The starting design was a helical minibinder of 75 residues, and it had no well-defined place on its target, a TetR family transcriptional regulator from Cellulomonas. All structures here were predicted, and every judgment of binding was computed from them rather than measured.

Target: MPVPDPPPATGPGRPRATTHRALRDAAMREFATHGYAATSVQRIAEVAGIGRNTFFRYFPSKVALLGDDYAANQEVVARHLRDAPAGGDALDQVVDAVRASIRYDDADREFYRLRLTVLADDPTVPAEWARPLVSGWAELVAAHVLASAADRGPHSRAVAEAVGYGVRGVLSSVMASWADGELDLQEALDLLGATVREMFGASVRGLVDG

Starting design: SEEEANKFFDKAMDSIAYKLLSKGKSLKDISDEDIKEEIEEFVEENQEEFEEKFEGEELIEEVIEIFENEKEKVR

Backbone model:
């Protein structure tokens, strides 16, 4: 019996979160199987067992499904950086913030892997949609690193920006390894921290010392 | 038909959502006026198809409600 009725639950625990995840996962499978443009909101809702109008209570659009966790993860990074103690190690604070923003479990591997495939390979998804979905917190990281620098001249800005984009690049790589099953999540996040510190530790210390 | 109208609505929502969010505003900062402006731009760009499939006030109200629900989730 189709009931367009979130968040009322006939299931256990947290029905709205369960329906959100089920809808997200169903959508990614449909996109990967039938193509992004060919998959309608109506079809996604049918596969998930909900009404079309109920879909919109969870996601404003199909493109929002591609960036499901983006805004929430960015806010976690922003909050951790705002709350970080003054005078602490800026790069450690960045690593801690990024780790805190990653709240996946094994049930999310398929979603993450399929999303990567759809964003990379589906010709009906404009390539420019991927950039706004993922780039914003790199700028927050750069600002945090620059705030720790002895000066804010062009060298410091360039280093801080390189850190922001570099951390994003390392994160993307280790998360792909997690999604493919090569690493568990803890291993991926440990590798993120180790790699970021290896690549940027001396550079960021140099900014602080002047 | 209803199916054709639903597909056009889906296209409109993707275009509008992308334009609003790509302007760098967080969801909580998007006003009803921002939403209305983007709807009007979308309608101008797709005027013939829009006039076949929708009454404009219904589209505006529905889109605003969807984005108000999204703003609730930013907590």
């Amino acid at each position: 019996m189709p009931v367009p009725d979130p968040p009322p639950a006939t299931g256990p625990g947290r029905p709205r979160a369960t329906t959100h995840r089920a809808l997200r996962d169903a959508a990614m499978r449909e996109f990967a199987t039938h193509g992004y443009a060919a998959t309608s909101v109506q079809r996604i809702a049918e596969v998930a067992g909900i009404g079309r109008n109920t879909f919109f209570r969870y996601f404003p659009s199909k493109v929002a499904l591609l960036g499901d966790d983006y805004a929430a993860n960015q806010e976690v990074v922003a909050r951790h950086l705002r709350d970080a103690p003054a005078g602490g190690d800026a790069l450690d604070q960045v690593v801690d913030a990024v780790r805190a923003s990653i709240r996946y479990d094994d049930a999310d591997r398929e979603f993450y892997r399929l999303r990567l495939t759809v964003l990379a390979d589906d010709p009906t998804v404009p390539a420019e949609w991927a950039r706004p979905l993922v780039s914003g917190w790199a700028e927050l990281v750069a600002a945090h690193v620059l705030a720790s620098a002895a000066d804010r001249g062009p060298h410091s800005r360039a280093v801080a920006e390189a850190v922001g984009y570099g951390v994003r690049g390392v994160l993307s790589s280790v998360m792909a390894s997690w999604a493919d099953g090569e690493l568990d999540l803890q291993e991926a996040l440990d590798l993120l921290g180790a790699t970021v510190r290896e690549m940027f530790g001396a550079s960021v210390r140099g900014l602080v010392d002047g | 038909s209803e199916e054709e109208a639903n597909k056009f609505f889906d296209k409109a929502m993707d275009s509008i959502a992308y334009k609003l969010l790509s302007k760098g505003k967080s969801l909580k900062d998007i006003s009803d006026e921002d939403i209305k402006e983007e709807i009007e731009e979308f309608v101008e760009e797709n005027q013939e198809e829009f006039e076949e499939k929708f009454e404009g006030e219904e589209l505006i109200e529905e889109v605003i409600e969807i984005f108000e629900n999204e703003k609730e989730k930013v907590r």

The first variant, D10N+D14L+F67E, was predicted to bind less well than the start. It removed two negative charges from the binder's first helix and put one in place of an aromatic ring on the third. Neither design settled on the target, so no contact could account for the decline.

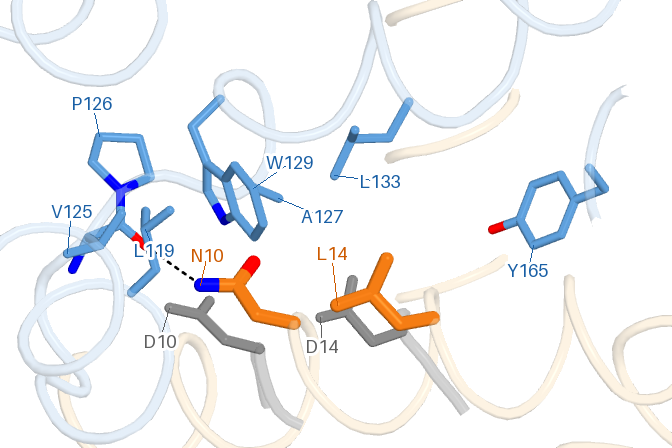
Binder replacements D10N and D14L near target W129, L133 and Y165 in an overlay of the two designs, with old side chains gray, new ones orange and target residues blue. Dashes in these pictures mark polar contacts in a single prediction; the description keeps to bonds found in a majority of the models.

With D14N+E70Y+R75K, modelled binding also got worse. Two acidic side chains became neutral, and the binder's last residue stayed positive. The placement remained uncertain, and the loss could not be assigned to any one replacement.

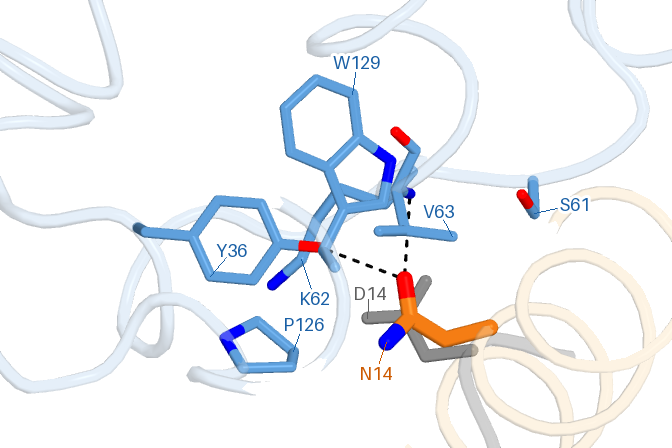
Binder replacement D14N near target Y36, K62, V63 and W129.

F67H on its own brought a decrease in predicted binding. Histidine kept a ring on the third helix, though a smaller and more polar one, and gave the binder no definite site.

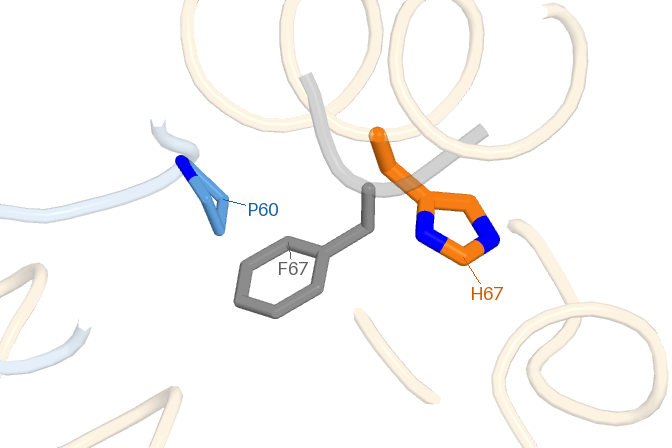
Binder replacement F67H beside target P60.

For the F9W variant, binding was expected to deteriorate. The larger aromatic group on the first helix left the binder just as unsettled, with no reliable contacts to compare.

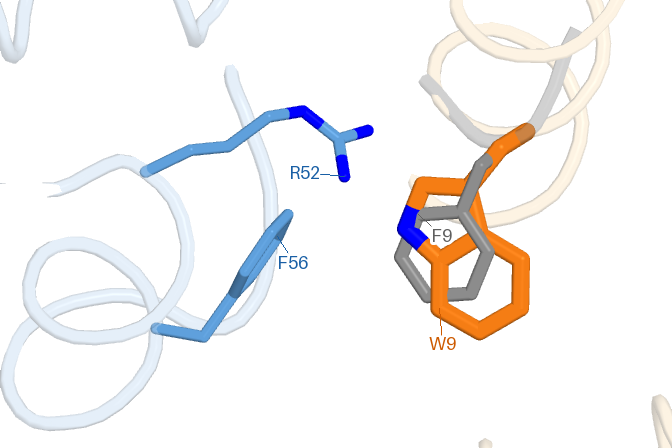
Binder replacement F9W near target R52 and F56.

D10Y+D14S+Y18L was computed to reduce affinity. It changed three successive turns along one face of the first helix, removing both aspartates and a tyrosine, but no convincing complex emerged.

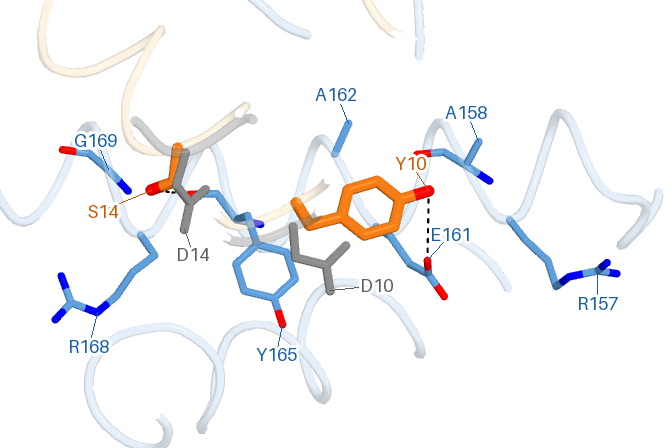
Binder replacements D10Y and D14S near target E161, Y165 and R168, with the two designs overlaid.

D10L+E62D+K73I was likewise predicted to fall below the start. Two charged side chains became hydrophobic and a glutamate was shortened, again without fixing the binder's position. The starting design remained the current lead.

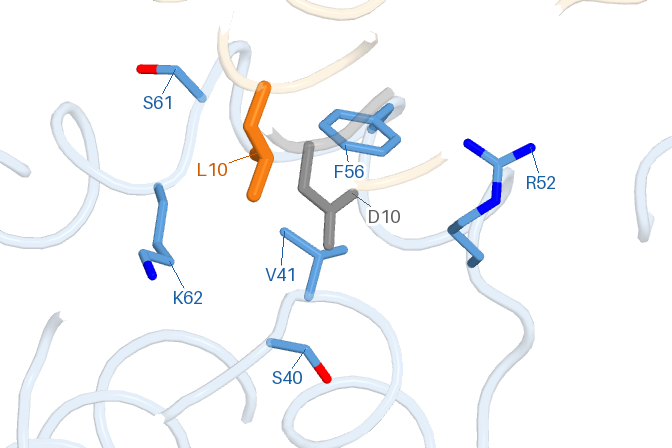
Binder replacement D10L near target V41, R52 and F56.

With A17H, modelled binding got far better, and the variant became the current lead. The binder now took a definite position, in which H17 on its first helix formed a hydrogen bond to target S61 and rested against S61, V63 and A64. Histidine reaches farther than alanine and offers both a flat surface and polar nitrogens, which plausibly suited this mix of a hydroxyl and small hydrophobic groups.

Residues present from the start now had partners too. Binder D10 formed a salt bridge with target R52 and a hydrogen bond to the backbone of V41. Binder D14 bonded to target Y36 and the backbone of K62 and V63, while the third helix lay against target P60.

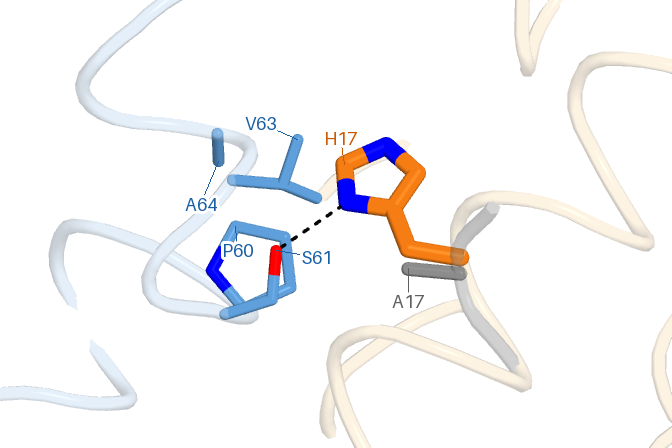
Binder replacement A17H with target P60, S61, V63 and A64.

M13Q+E70M+K73R caused a large decrease in predicted binding, and the defined placement vanished. In the current lead, binder M13 had leaned on target S61 and E70 on target P60. Binder K73 had bonded to the backbone of target R57 and Y58, despite lying near the positive R16. A more polar residue at 13, a lost negative charge at 70 or a bulkier cation at 73 could each have disturbed this arrangement.

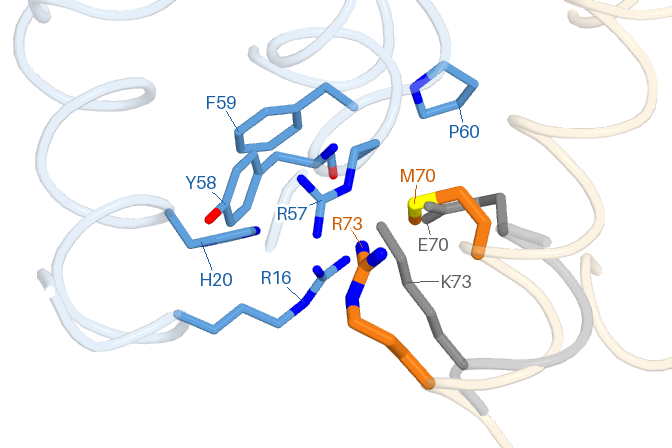
Binder replacements E70M and K73R by target R16, R57, Y58 and P60, with the two designs overlaid.

For D10S+D14E+H17V, binding was expected to deteriorate sharply, and again the binder had no clear position. All three replacements struck hydrogen-bonding residues on the first helix. Serine could not supply D10's charge to target R52, glutamate may have been too long for D14's bonds to the target backbone, and valine could not bond to target S61. Their separate costs were unknown.

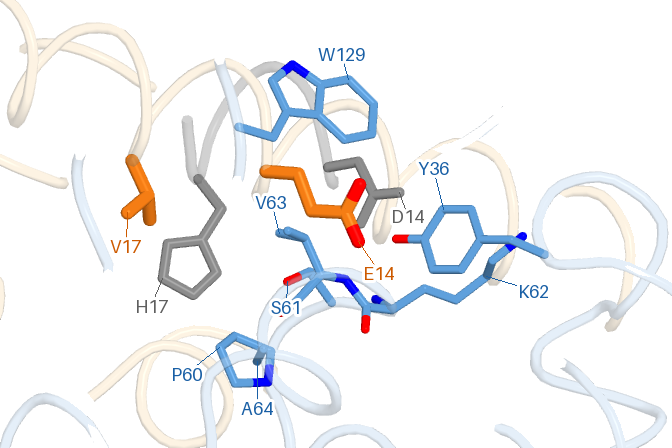
Binder replacements D14E and H17V among target Y36, S61, K62, V63 and W129, with the two designs overlaid.

E2M+F67H+K73R was computed to reduce affinity greatly, and it too left the complex undefined. Binder E2 had made no lasting contact, whereas F67 had covered target P60, a good match for a nonpolar ring. K73R had now appeared in two large losses, which cast suspicion on arginine so close to target R16, but it was never tested alone.

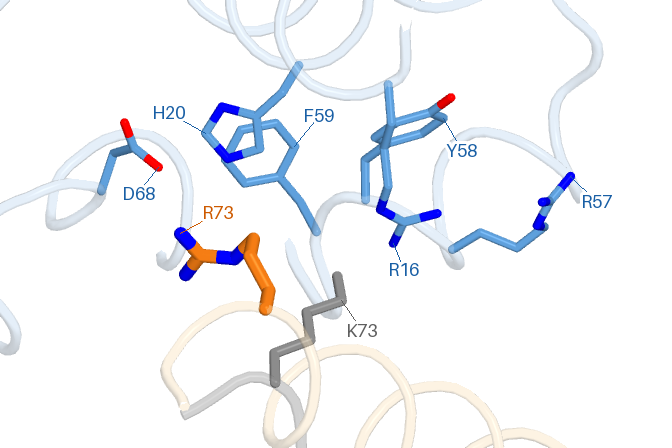
Binder replacement K73R near target R16, R57 and Y58, with the two designs overlaid.

E70R was predicted to bind less well than the current lead. The arginine kept the contact with target P60 and added a hydrogen bond to the backbone of R57, but it brought a positive charge close to target R16. The binder shifted, losing the hydrogen bond from its N6 to target R52 and the salt bridge from its K28 to target E75. The repulsion and these losses apparently outweighed the new bond.

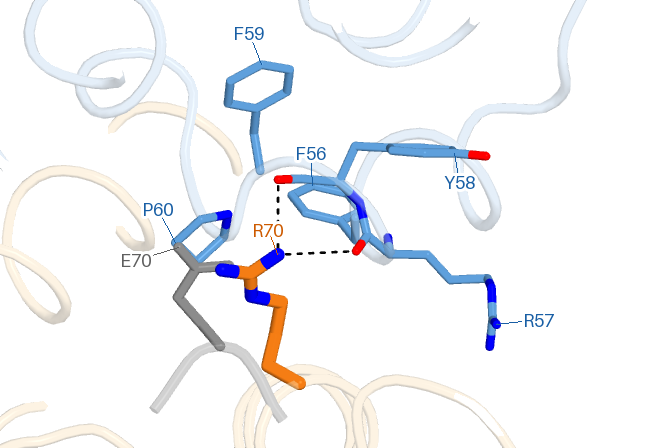
Binder replacement E70R beside target F56, R57 and P60.

With M13N+H17M+L21M, modelled binding stayed about where it was, and the current lead was kept. Binder M17 lay against target P60 and S61 without the histidine's hydrogen bond, while N13 traded packing on S61 for a bond to the backbone of P60. Position 21 made no consistent contact before or after.

As the binder moved, its K7, F9 and D14 gained packing on target A38, R52 and K62 respectively, while its N6 contacts and D10 salt bridge with R52 were lost. Gains and losses seemed to balance, so histidine at 17 was not indispensable in this combination.

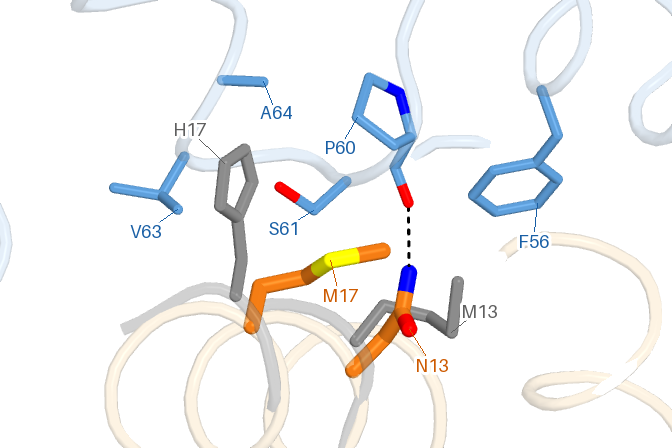
Binder replacements M13N and H17M near target F56, P60 and S61.

N6D+I64L+E70R brought an increase in predicted binding and became the current lead. Binder N6 had bonded to target R52, whereas D6 rested against Q42. Binder R70 still touched target P60, but now bonded to the backbone of F56 and was no longer close to R16. Position 64 had no regular target partner in either design.

The binder shifted so that its K7, F9 and K11 met target A38, R52 and W129 respectively. It gave up D10's salt bridge and H17's packing on V63 and A64. Since E70R alone had been unfavorable, one or both of the accompanying replacements probably allowed a placement that suited the arginine better.

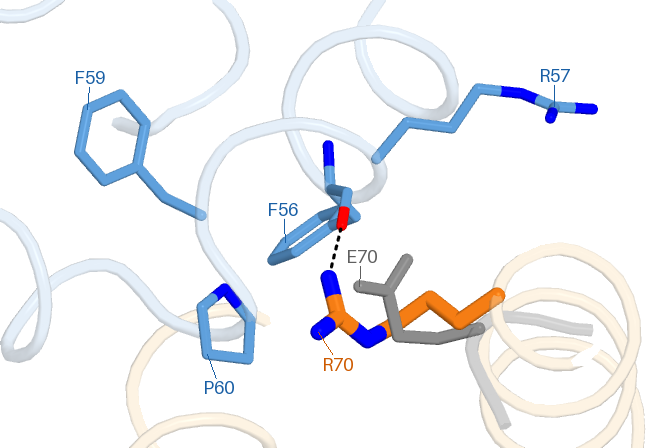
Binder replacement E70R with target F56, R57 and P60, with the two designs overlaid.

For K73A, binding was expected to persist essentially unchanged, and the replacement was not carried forward. After the preceding shift, binder K73 no longer held on to the target, so there was probably little to lose. The alanine touched target R57, but that small contact gave no clear benefit.

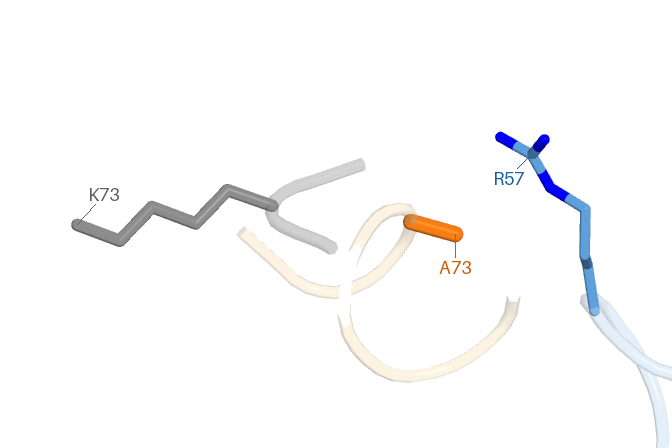
Binder replacement K73A beside target R57, with the two designs overlaid.

K7L+N69D+K73A was computed to enhance affinity and became the current lead. Binder K7 had lain against target A38, and L7 packed against S40 instead. Binder N69 had only grazed target R57, and D69 grazed both N53 and R57, while A73 again met R57.

All three replacements made the binder more negative, which may have suited a site rich in arginine and lysine. K73A alone had been neutral, so the gain probably needed K7L, N69D or both, though these slight changes in contact did not settle which.

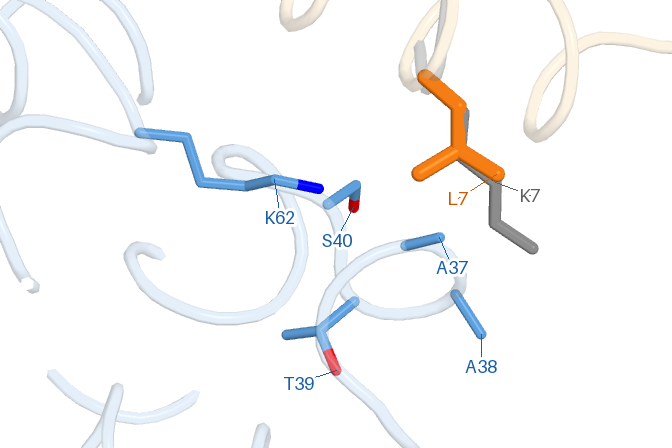
Binder replacement K7L near target A38, T39 and S40.

This last variant was the best overall, with a confidently modelled interface and far better predicted binding than the start. It carried N6D+K7L+A17H+I64L+N69D+E70R+K73A.

Final design: SEEEADLFFDKAMDSIHYKLLSKGKSLKDISDEDIKEEIEEFVEENQEEFEEKFEGEELIEEVLEIFEDRKEAVR

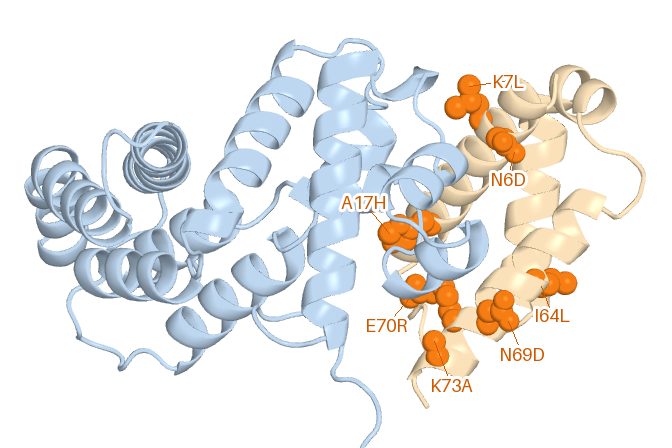
The final complex, with the target pale blue, the binder pale orange and side chains that differ from the start shown as orange spheres.

For this target, the predictions favored a binder whose first helix carried most of the interface. Position 17 suited a side chain long enough to cover target P60 and S61. Histidine, which also bonded to S61, gave the clearest gain from a single replacement, and methionine was tolerated alongside other changes. Aspartates at binder positions 10 and 14 supplied hydrogen bonds to target Y36 and the backbone of V41, K62 and V63. Every variant that altered either fared worse in the models, although neither was changed alone.

Around that polar center, the final model used aromatic and other long side chains for packing. Binder F9 and M13 covered target F56, K11 and Y18 lay against W129, and L21 met L133, with Y18 also bonding to E128. On the third helix, binder E62 paired with target R52, I66 packed against N53 and F56, and R70 bonded to the F56 backbone, while alanine sufficed at 73.

The predictions argued for caution with arginine that comes near target R16, with histidine in place of binder F67, and with changing the hydrogen-bonding residues at 10, 14 and 17 together. They favored arginine at 70 only in combination, where it could reach the target backbone while staying clear of R16.